The surface covered by this nanobody was an almost entirely helical face of Csac_0863, a UPF0342 protein from Caldicellulosiruptor, where leucine, valine, methionine and tyrosine side chains lay among polar and charged ones. All structures here were computed, so every effect on binding is a prediction rather than a measurement.

Target sequence: MRNVYDIAYELANALKESNEFKRFKAAKEKIEKDEKLKQMVMDFKKKQLELEQKRLQGQEVTSSDVYSLQQLYQIISLNPDIEEYLSSEMMLAKILADISKIIAEAVDLKDEMFGLLESK

Starting nanobody: EVQLLESGGGLVQPGGSLRLSCAASGFTVRDSAMSWVRQAPGKGPEWVSGIEAGSGTTYYADSVQGRFTISRDNSKNTLYLQMNSLRAEDTAVYYCARNAGFSWWDMILGLSILSRGQGTLVTVSS

Co-folded model of the target and the binder:
């Protein structure tokens, strides 16, 4: 009889073998070898977290906030190792989000919420 | 099988308006983060505006805030960009893009584009 936790570990193993994870892991290892690049990535992620906290608290993320994050990203992504790290992390995050959506839909947790929030 | 088809571009005088449309097929526009990205001649791509999956929260580049409005019509599976008070620097090929996941910051950074259309040319010239 199939146990949901056994299947979850099978999924985790499939993720570890994915090209998306291997790409991210290789990029992360390159960044972690260089303390300056690591600090630049951490500073960028701190800014992302600050803006996400504004959004979650119901505060508007303004076009000025958007501009400041874009400028920081543009500067740090001039380094190709940082660019590869951030893009590969994003692709992995996309897969994880898709999996979460599949699970939520299967158990009716992903409801019509998007449709209810849409302004018509 | 995902297709995005932009239309509505053209020649317009400074101060004028255009409405761009992006007809989508192969996925539901409401369920994806969607963006408009533009590329001026000889320049790299510039993210212009985006709309979150579901909630429909909108974001704008500082260069277009107050002049451009992104919207969607879920019944037509279509994304729009209303462009007002157009300037010469708005001249570009405008692309409709489908973004990955539900992350709003990936969208505003112009990252994780899953697909984009062939673009529609907007020329702002006197």
């Amino acid at each position: 009889m199939r146990n949901v936790y056994d299947i979850a570990y099978e999924l985790a193993n499939a993720l570890k073998e994915s090209n998306e994870f291997k790409r991210f892991k290789a990029a992360k290892e390159k960044i972690e070898k260089d303390e300056k690049l690591k600090q630049m990535v951490m500073d960028f992620k701190k800014k992302q977290l600050e803006l996400e906290q504004k959004r979650l608290q119901g505060q508007e993320v303004t076009s000025s906030d958007v501009y400041s994050l874009q400028q920081l990203y543009q500067i740090i992504s001039l380094n190709p190792d940082i660019e590869e790290y951030l893009s590969s992390e994003m692709m992995l995050a996309k897969i994880l989000a898709d999996i979460s959506k599949i699970i939520a839909e299967a158990v009716d947790l992903k409801d019509e919420m998007f449709g209810l929030l849409e302004s018509k | 099988e995902v297709q995005l088809l932009e239309s509505g571009g053209g020649l317009v005088q400074p101060g004028g308006s255009l409405r761009l449309s992006c007809a989508a097929s192969g996925f539901t526009v409401r369920d994806s983060a969607m963006s408009w990205v533009r590329q001026a001649p000889g320049k790299g791509p510039e993210w212009v505006s985006g709309i979150e999956a579901g909630s429909g929260t909108t974001y704008y580049a500082d260069s277009v805030q107050g002049r451009f409005t992104i919207s969607r019509d879920n019944s037509k599976n279509t994304l729009y960009l209303q462009m007002n008070s157009l300037r010469a620097e708005d001249t570009a090929v405008y692309y409709c893009a489908r973004n990955a996941g539900f992350s709003w910051w990936d969208m505003i950074l112009g990252l994780s584009i899953l697909s984009r259309g062939q673009g529609t040319l907007v020329t702002v010239s006197s």

Residues are numbered sequentially along each chain, without an antibody numbering scheme. Every substitution was in the binder, and each variant was made from the running best, initially the starting design.

W104R replaced a CDR3 tryptophan that lay against target L51, E52, R55 and V61 and hydrogen-bonded to that glutamate. Predicted binding was greatly reduced, and the variant had no reliable bound pose. Arginine probably could not reproduce the broad packing of the indole ring, and it would have brought a positive charge close to target R55.

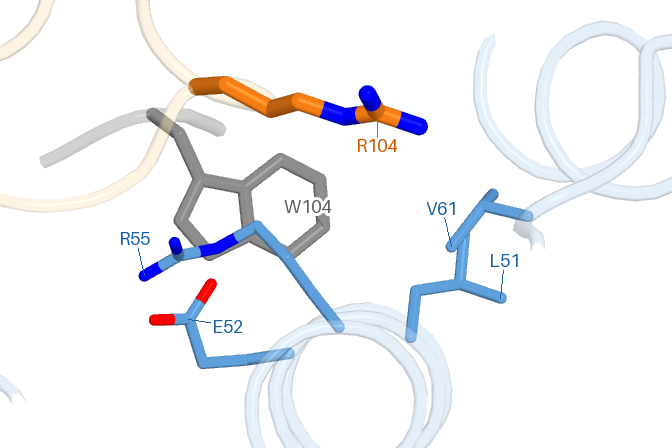
W104R is shown with the old side chain in gray, the new one in orange, and target L51, E52, R55 and V61 in blue. In every panel, a dashed line is a polar contact in that particular model; some don't hold up in repeat predictions, and the text doesn't count them.

A100N+I108V changed two CDR3 residues: the alanine had no consistent target contact, while the isoleucine touched target V66 and made a backbone hydrogen bond to target Q70. The pair came out ahead in the prediction and became the running best. Binder V108 kept both interactions, and binder N100 grazed target K94, which lost its contact with binder L114. A polar group near the lysine or a smaller branched side chain may have helped, but neither substitution was tried alone.

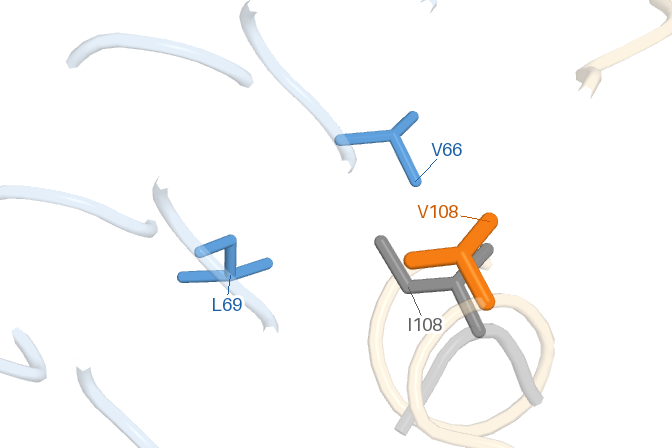
I108V is shown beside target V66 and L69.

R30S removed a CDR1 arginine that, in the running best, formed a salt bridge with target E118. Predicted binding was essentially unchanged, and the substitution was not kept. Serine made no steady contact, suggesting that the ion pair contributed little, as is common where water competes for both charges.

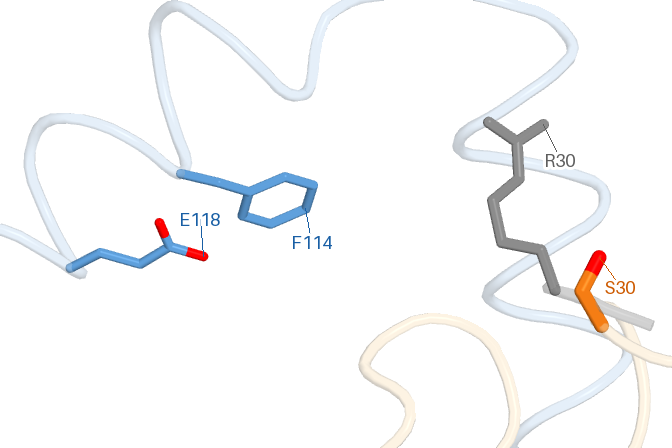
R30S is shown with target F114 and E118.

Y59E exchanged a CDR2 tyrosine that hydrogen-bonded to target R55 and rested on target V61. The variant was predicted to bind far worse and could not be placed on the target with confidence. Although glutamate can pair with arginine, it probably lacked the reach and nonpolar surface to serve both target residues.

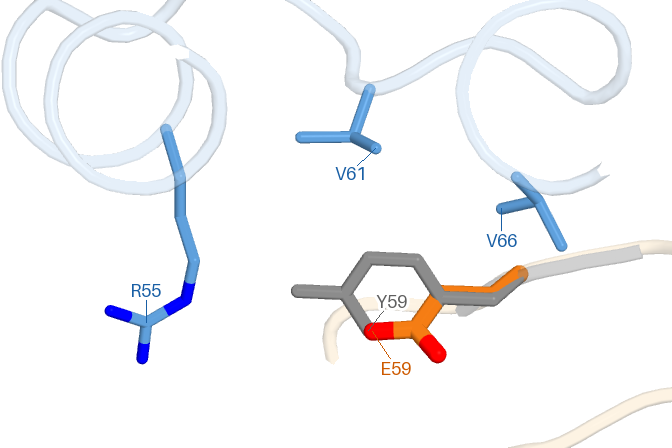
Y59E is laid onto the earlier design's pose, next to target R55, V61 and V66.

S112G removed a CDR3 side chain at a position in marginal contact with target M90. Predicted binding was improved, and the glycine was carried forward. It still only brushed M90, while binder L114 regained its contact with target K94. The loop may have settled more comfortably without serine, though the contacts did not establish a cause.

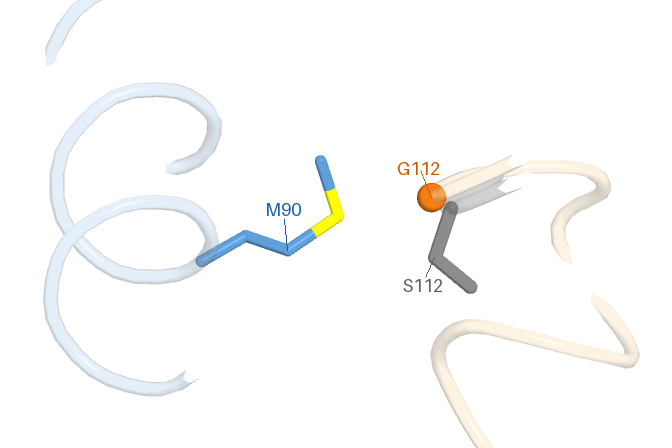
S112G is shown near target M90.

W105N+D106S altered neighboring CDR3 residues, a tryptophan lying against target Q48 and E52 and an aspartate against target M90. The predicted effect was negative. Binder N105 touched and hydrogen-bonded to target Q48 but no longer reached target E52, and binder S106 made only faint contact with M90. The new hydrogen bond apparently did not repay the lost packing, although the cost could not be assigned to either substitution.

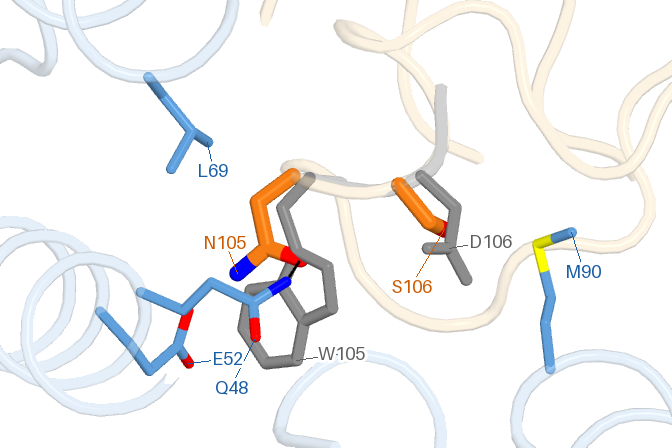
W105N+D106S is shown among target Q48, E52, L69 and M90.

G112D put an acidic side chain where the binder's glycine had skimmed target M90. The variant came out about level in the prediction, so glycine stayed. Aspartate found no steady partner, and the contacts of binder F102 with target A93 and binder L114 with target K94 disappeared. This tolerance suggested that neither glycine's flexibility nor the leucine contact fully explained the earlier gain.

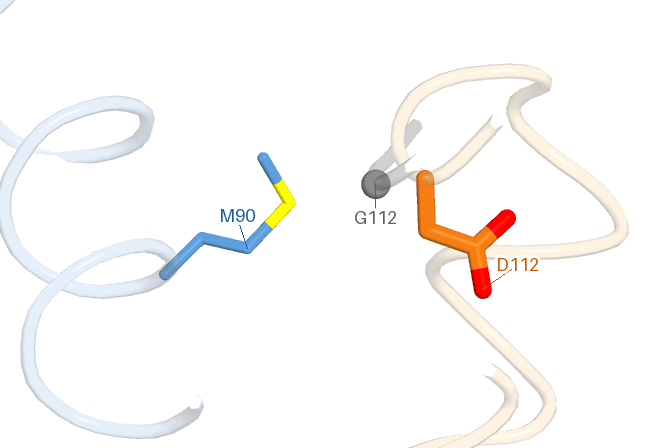
G112D is shown beside target M90.

Y59P placed proline at the binder tyrosine that engaged target R55 and V61. Predicted binding fell sharply, with no dependable pose for the complex. Proline offered neither an aromatic ring nor a hydroxyl and may also have distorted the backbone. Together with the glutamate result, this pointed to a need for the tyrosine's combination of packing and hydrogen bonding.

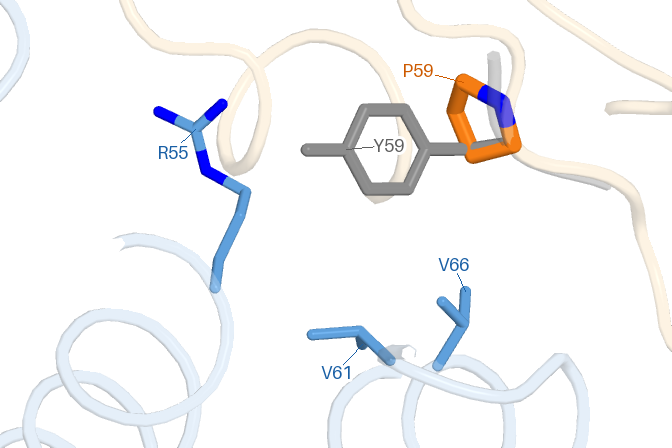
Y59P is shown with target R55, V61 and V66.

L109G removed the CDR3 leucine side chain that sat among target L69, Q70 and Y73. The variant came out far behind in the prediction, and its binding position was uncertain. Glycine would have left this largely nonpolar patch uncovered and may have loosened the loop as well.

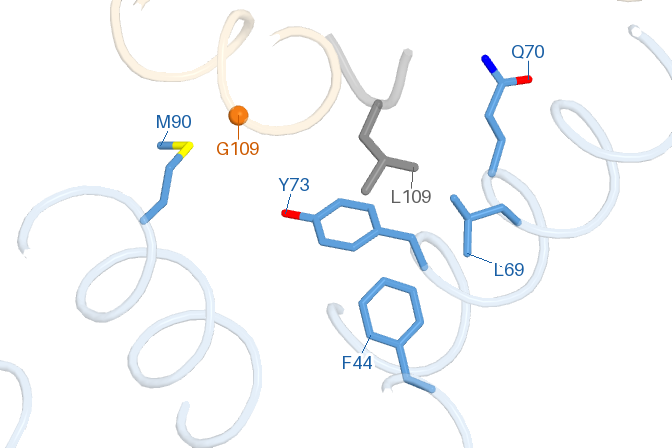
L109G is laid onto the earlier design's pose, with target F44, L69, Q70, Y73 and M90.

N100Q+L109G lengthened the binder asparagine that now rested on target K94 and again took the leucine away from target L69, Q70 and Y73. The predicted effect was strongly negative, and no convincing pose emerged. Because L109G alone had a similar outcome, it was enough to account for the loss, leaving the effect of N100Q unknown.

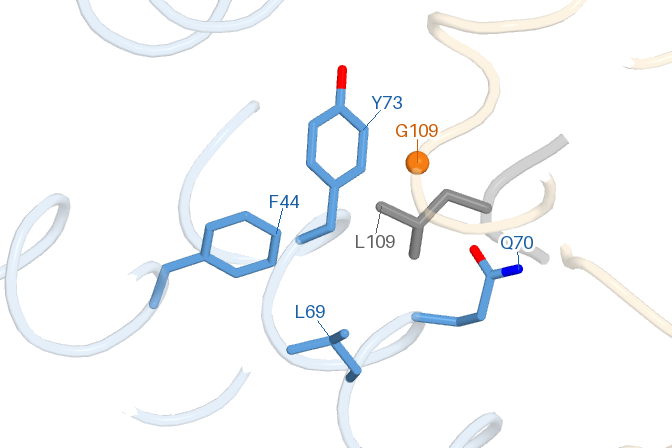
L109G is shown near target F44, L69, Q70 and Y73.

L109R introduced a long, charged side chain in place of the leucine against target L69, Q70 and Y73. This variant was predicted to bind much worse, and its contacts could not be assigned reliably. Arginine has a hydrocarbon stem, but burying its charged tip in the leucine's place was probably costly.

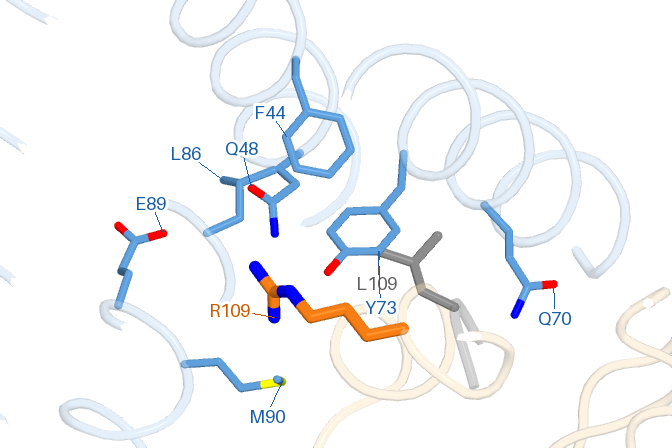
L109R is shown with target residues including F44, Q70, Y73, E89 and M90.

L109W+L114I changed two CDR3 leucines, the first contacting target L69, Q70 and Y73 and the second target K94. Predicted binding was severely reduced, again without a trustworthy pose. Tryptophan may have been too bulky, which would fit a site that needed leucine's size as well as its hydrophobicity, but a contribution from L114I could not be excluded.

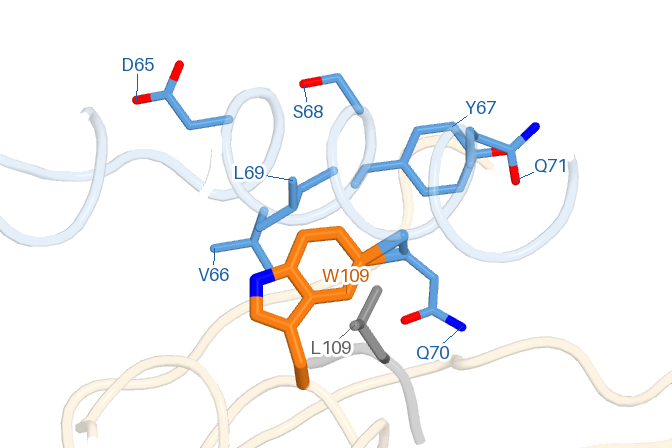
L109W is shown along the target stretch from D65 to Q71.

R30K kept the positive charge of the binder arginine that paired with target E118. The predicted effect was neutral, and arginine was retained. Lysine formed no lasting contact, so, like serine, it suggested that this salt bridge was dispensable.

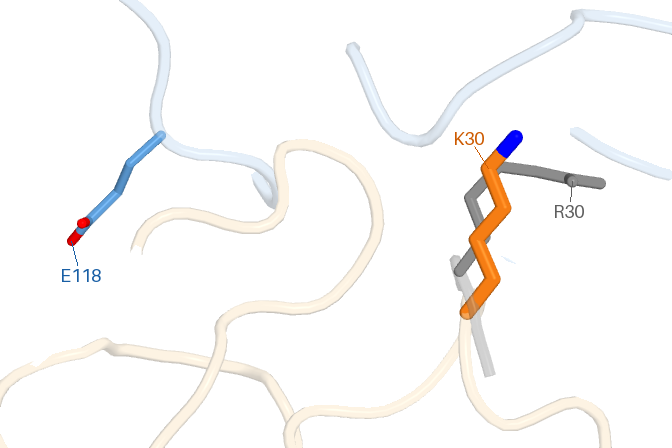
R30K is shown near target E118.

L114W enlarged the binder leucine that leaned on target K94. The variant was predicted to bind about as well as the running best and was not adopted. Tryptophan had no consistent target contact, and binder F102 lost its contact with target A93. Hydrophobic packing from binder position 114 therefore seemed to add little.

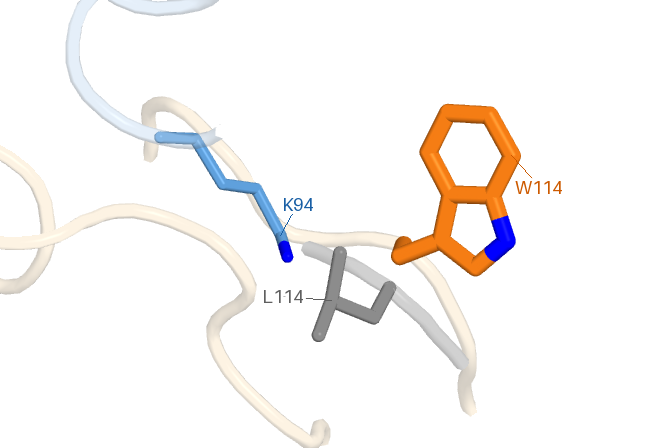
L114W is shown beside target K94.

L111F put an aromatic ring in place of the CDR3 leucine that touched target Y73 and M90. Predicted binding was reduced. Phenylalanine reached the same residues, but binder D106 lost its contact with M90. The larger, more rigid side chain may have disturbed the fit around the methionine.

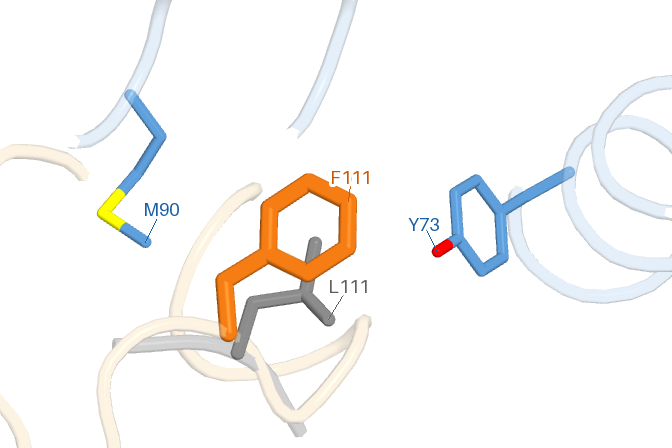
L111F is shown with target Y73 and M90.

D106N+G112N changed two binder residues near target M90, the aspartate resting against it and the glycine just reaching it. The pair came out behind in the prediction. Each asparagine kept roughly its predecessor's contact, while binder L114 separated from target K94. Since position 112 had tolerated aspartate, and the other variant lacking D106 had also fallen behind, losing that charge was a plausible cause, but no variant isolated it.

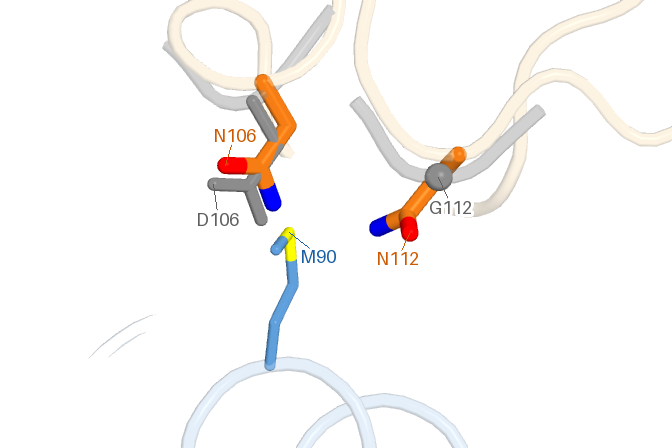
D106N+G112N is shown around target M90.

L114D replaced the binder leucine lying on target K94 with a short acidic residue. The variant was predicted to bind better and became the running best. Aspartate made no steady target contact, so direct packing did not explain the gain. Longer-range attraction to K94 may have helped, a benefit that neither leucine nor tryptophan could have offered.

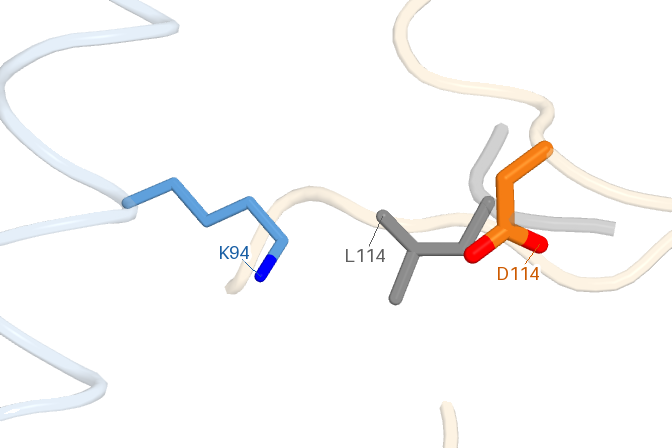
L114D is shown near target K94.

A53I enlarged a CDR2 alanine that lightly touched target F114. Predicted binding was about the same, and alanine stayed. Isoleucine made no persistent contact, suggesting that this position was poorly placed to pack extra bulk against the target's ring.

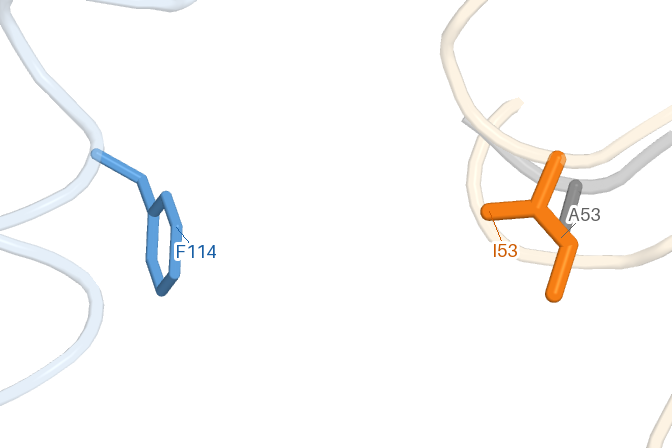
A53I is shown with target F114.

The best design overall carried A100N+I108V+S112G+L114D. It was predicted to bind far better than the starting nanobody, and its interface was modeled with confidence.

Final nanobody: EVQLLESGGGLVQPGGSLRLSCAASGFTVRDSAMSWVRQAPGKGPEWVSGIEAGSGTTYYADSVQGRFTISRDNSKNTLYLQMNSLRAEDTAVYYCARNNGFSWWDMVLGLGIDSRGQGTLVTVSS

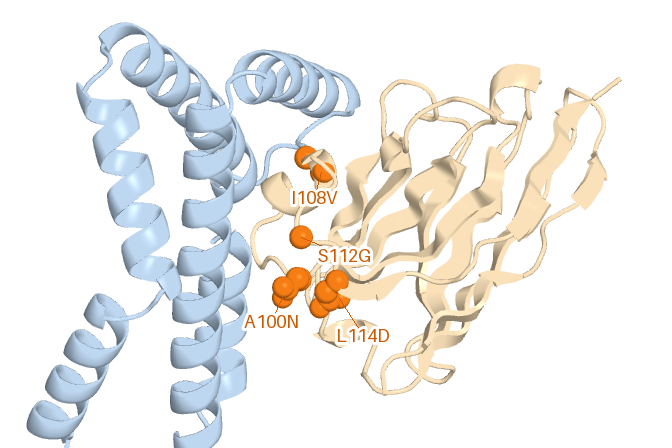
The final complex is shown with the target in pale blue, the binder in pale orange and the side chains that differ from the start as orange spheres.

The predictions favored a binder built around Y59, W104 and L109. Target R55 and V61 were best served by aromatic residues that could also hydrogen-bond, tyrosine at binder position 59 and tryptophan at 104, while target L69, Q70 and Y73 suited a medium-sized aliphatic residue at 109. Leucine was preferred to phenylalanine at binder position 111, and W105 and D106 were worth keeping, though the evidence for those two came from paired substitutions. The final model also included contacts that no variant tested, among them binder E52 with target R55, binder W47 with target V66, binder D62 with target S63 and Y67, and binder F102 with target A93, K94 and A97.

Around that core, the predictions favored binder N100, which hydrogen-bonded to target K94 in the final model, together with V108, along with glycine over serine at 112 and aspartate at 114. The substitutions tried at binder positions 30 and 53 offered no predicted gain. The changes to avoid were trading the aromatic residues at 59 or 104 for charged ones, placing proline at 59, removing or charging the side chain at 109, and adding bulk at 111 or, probably, at 109.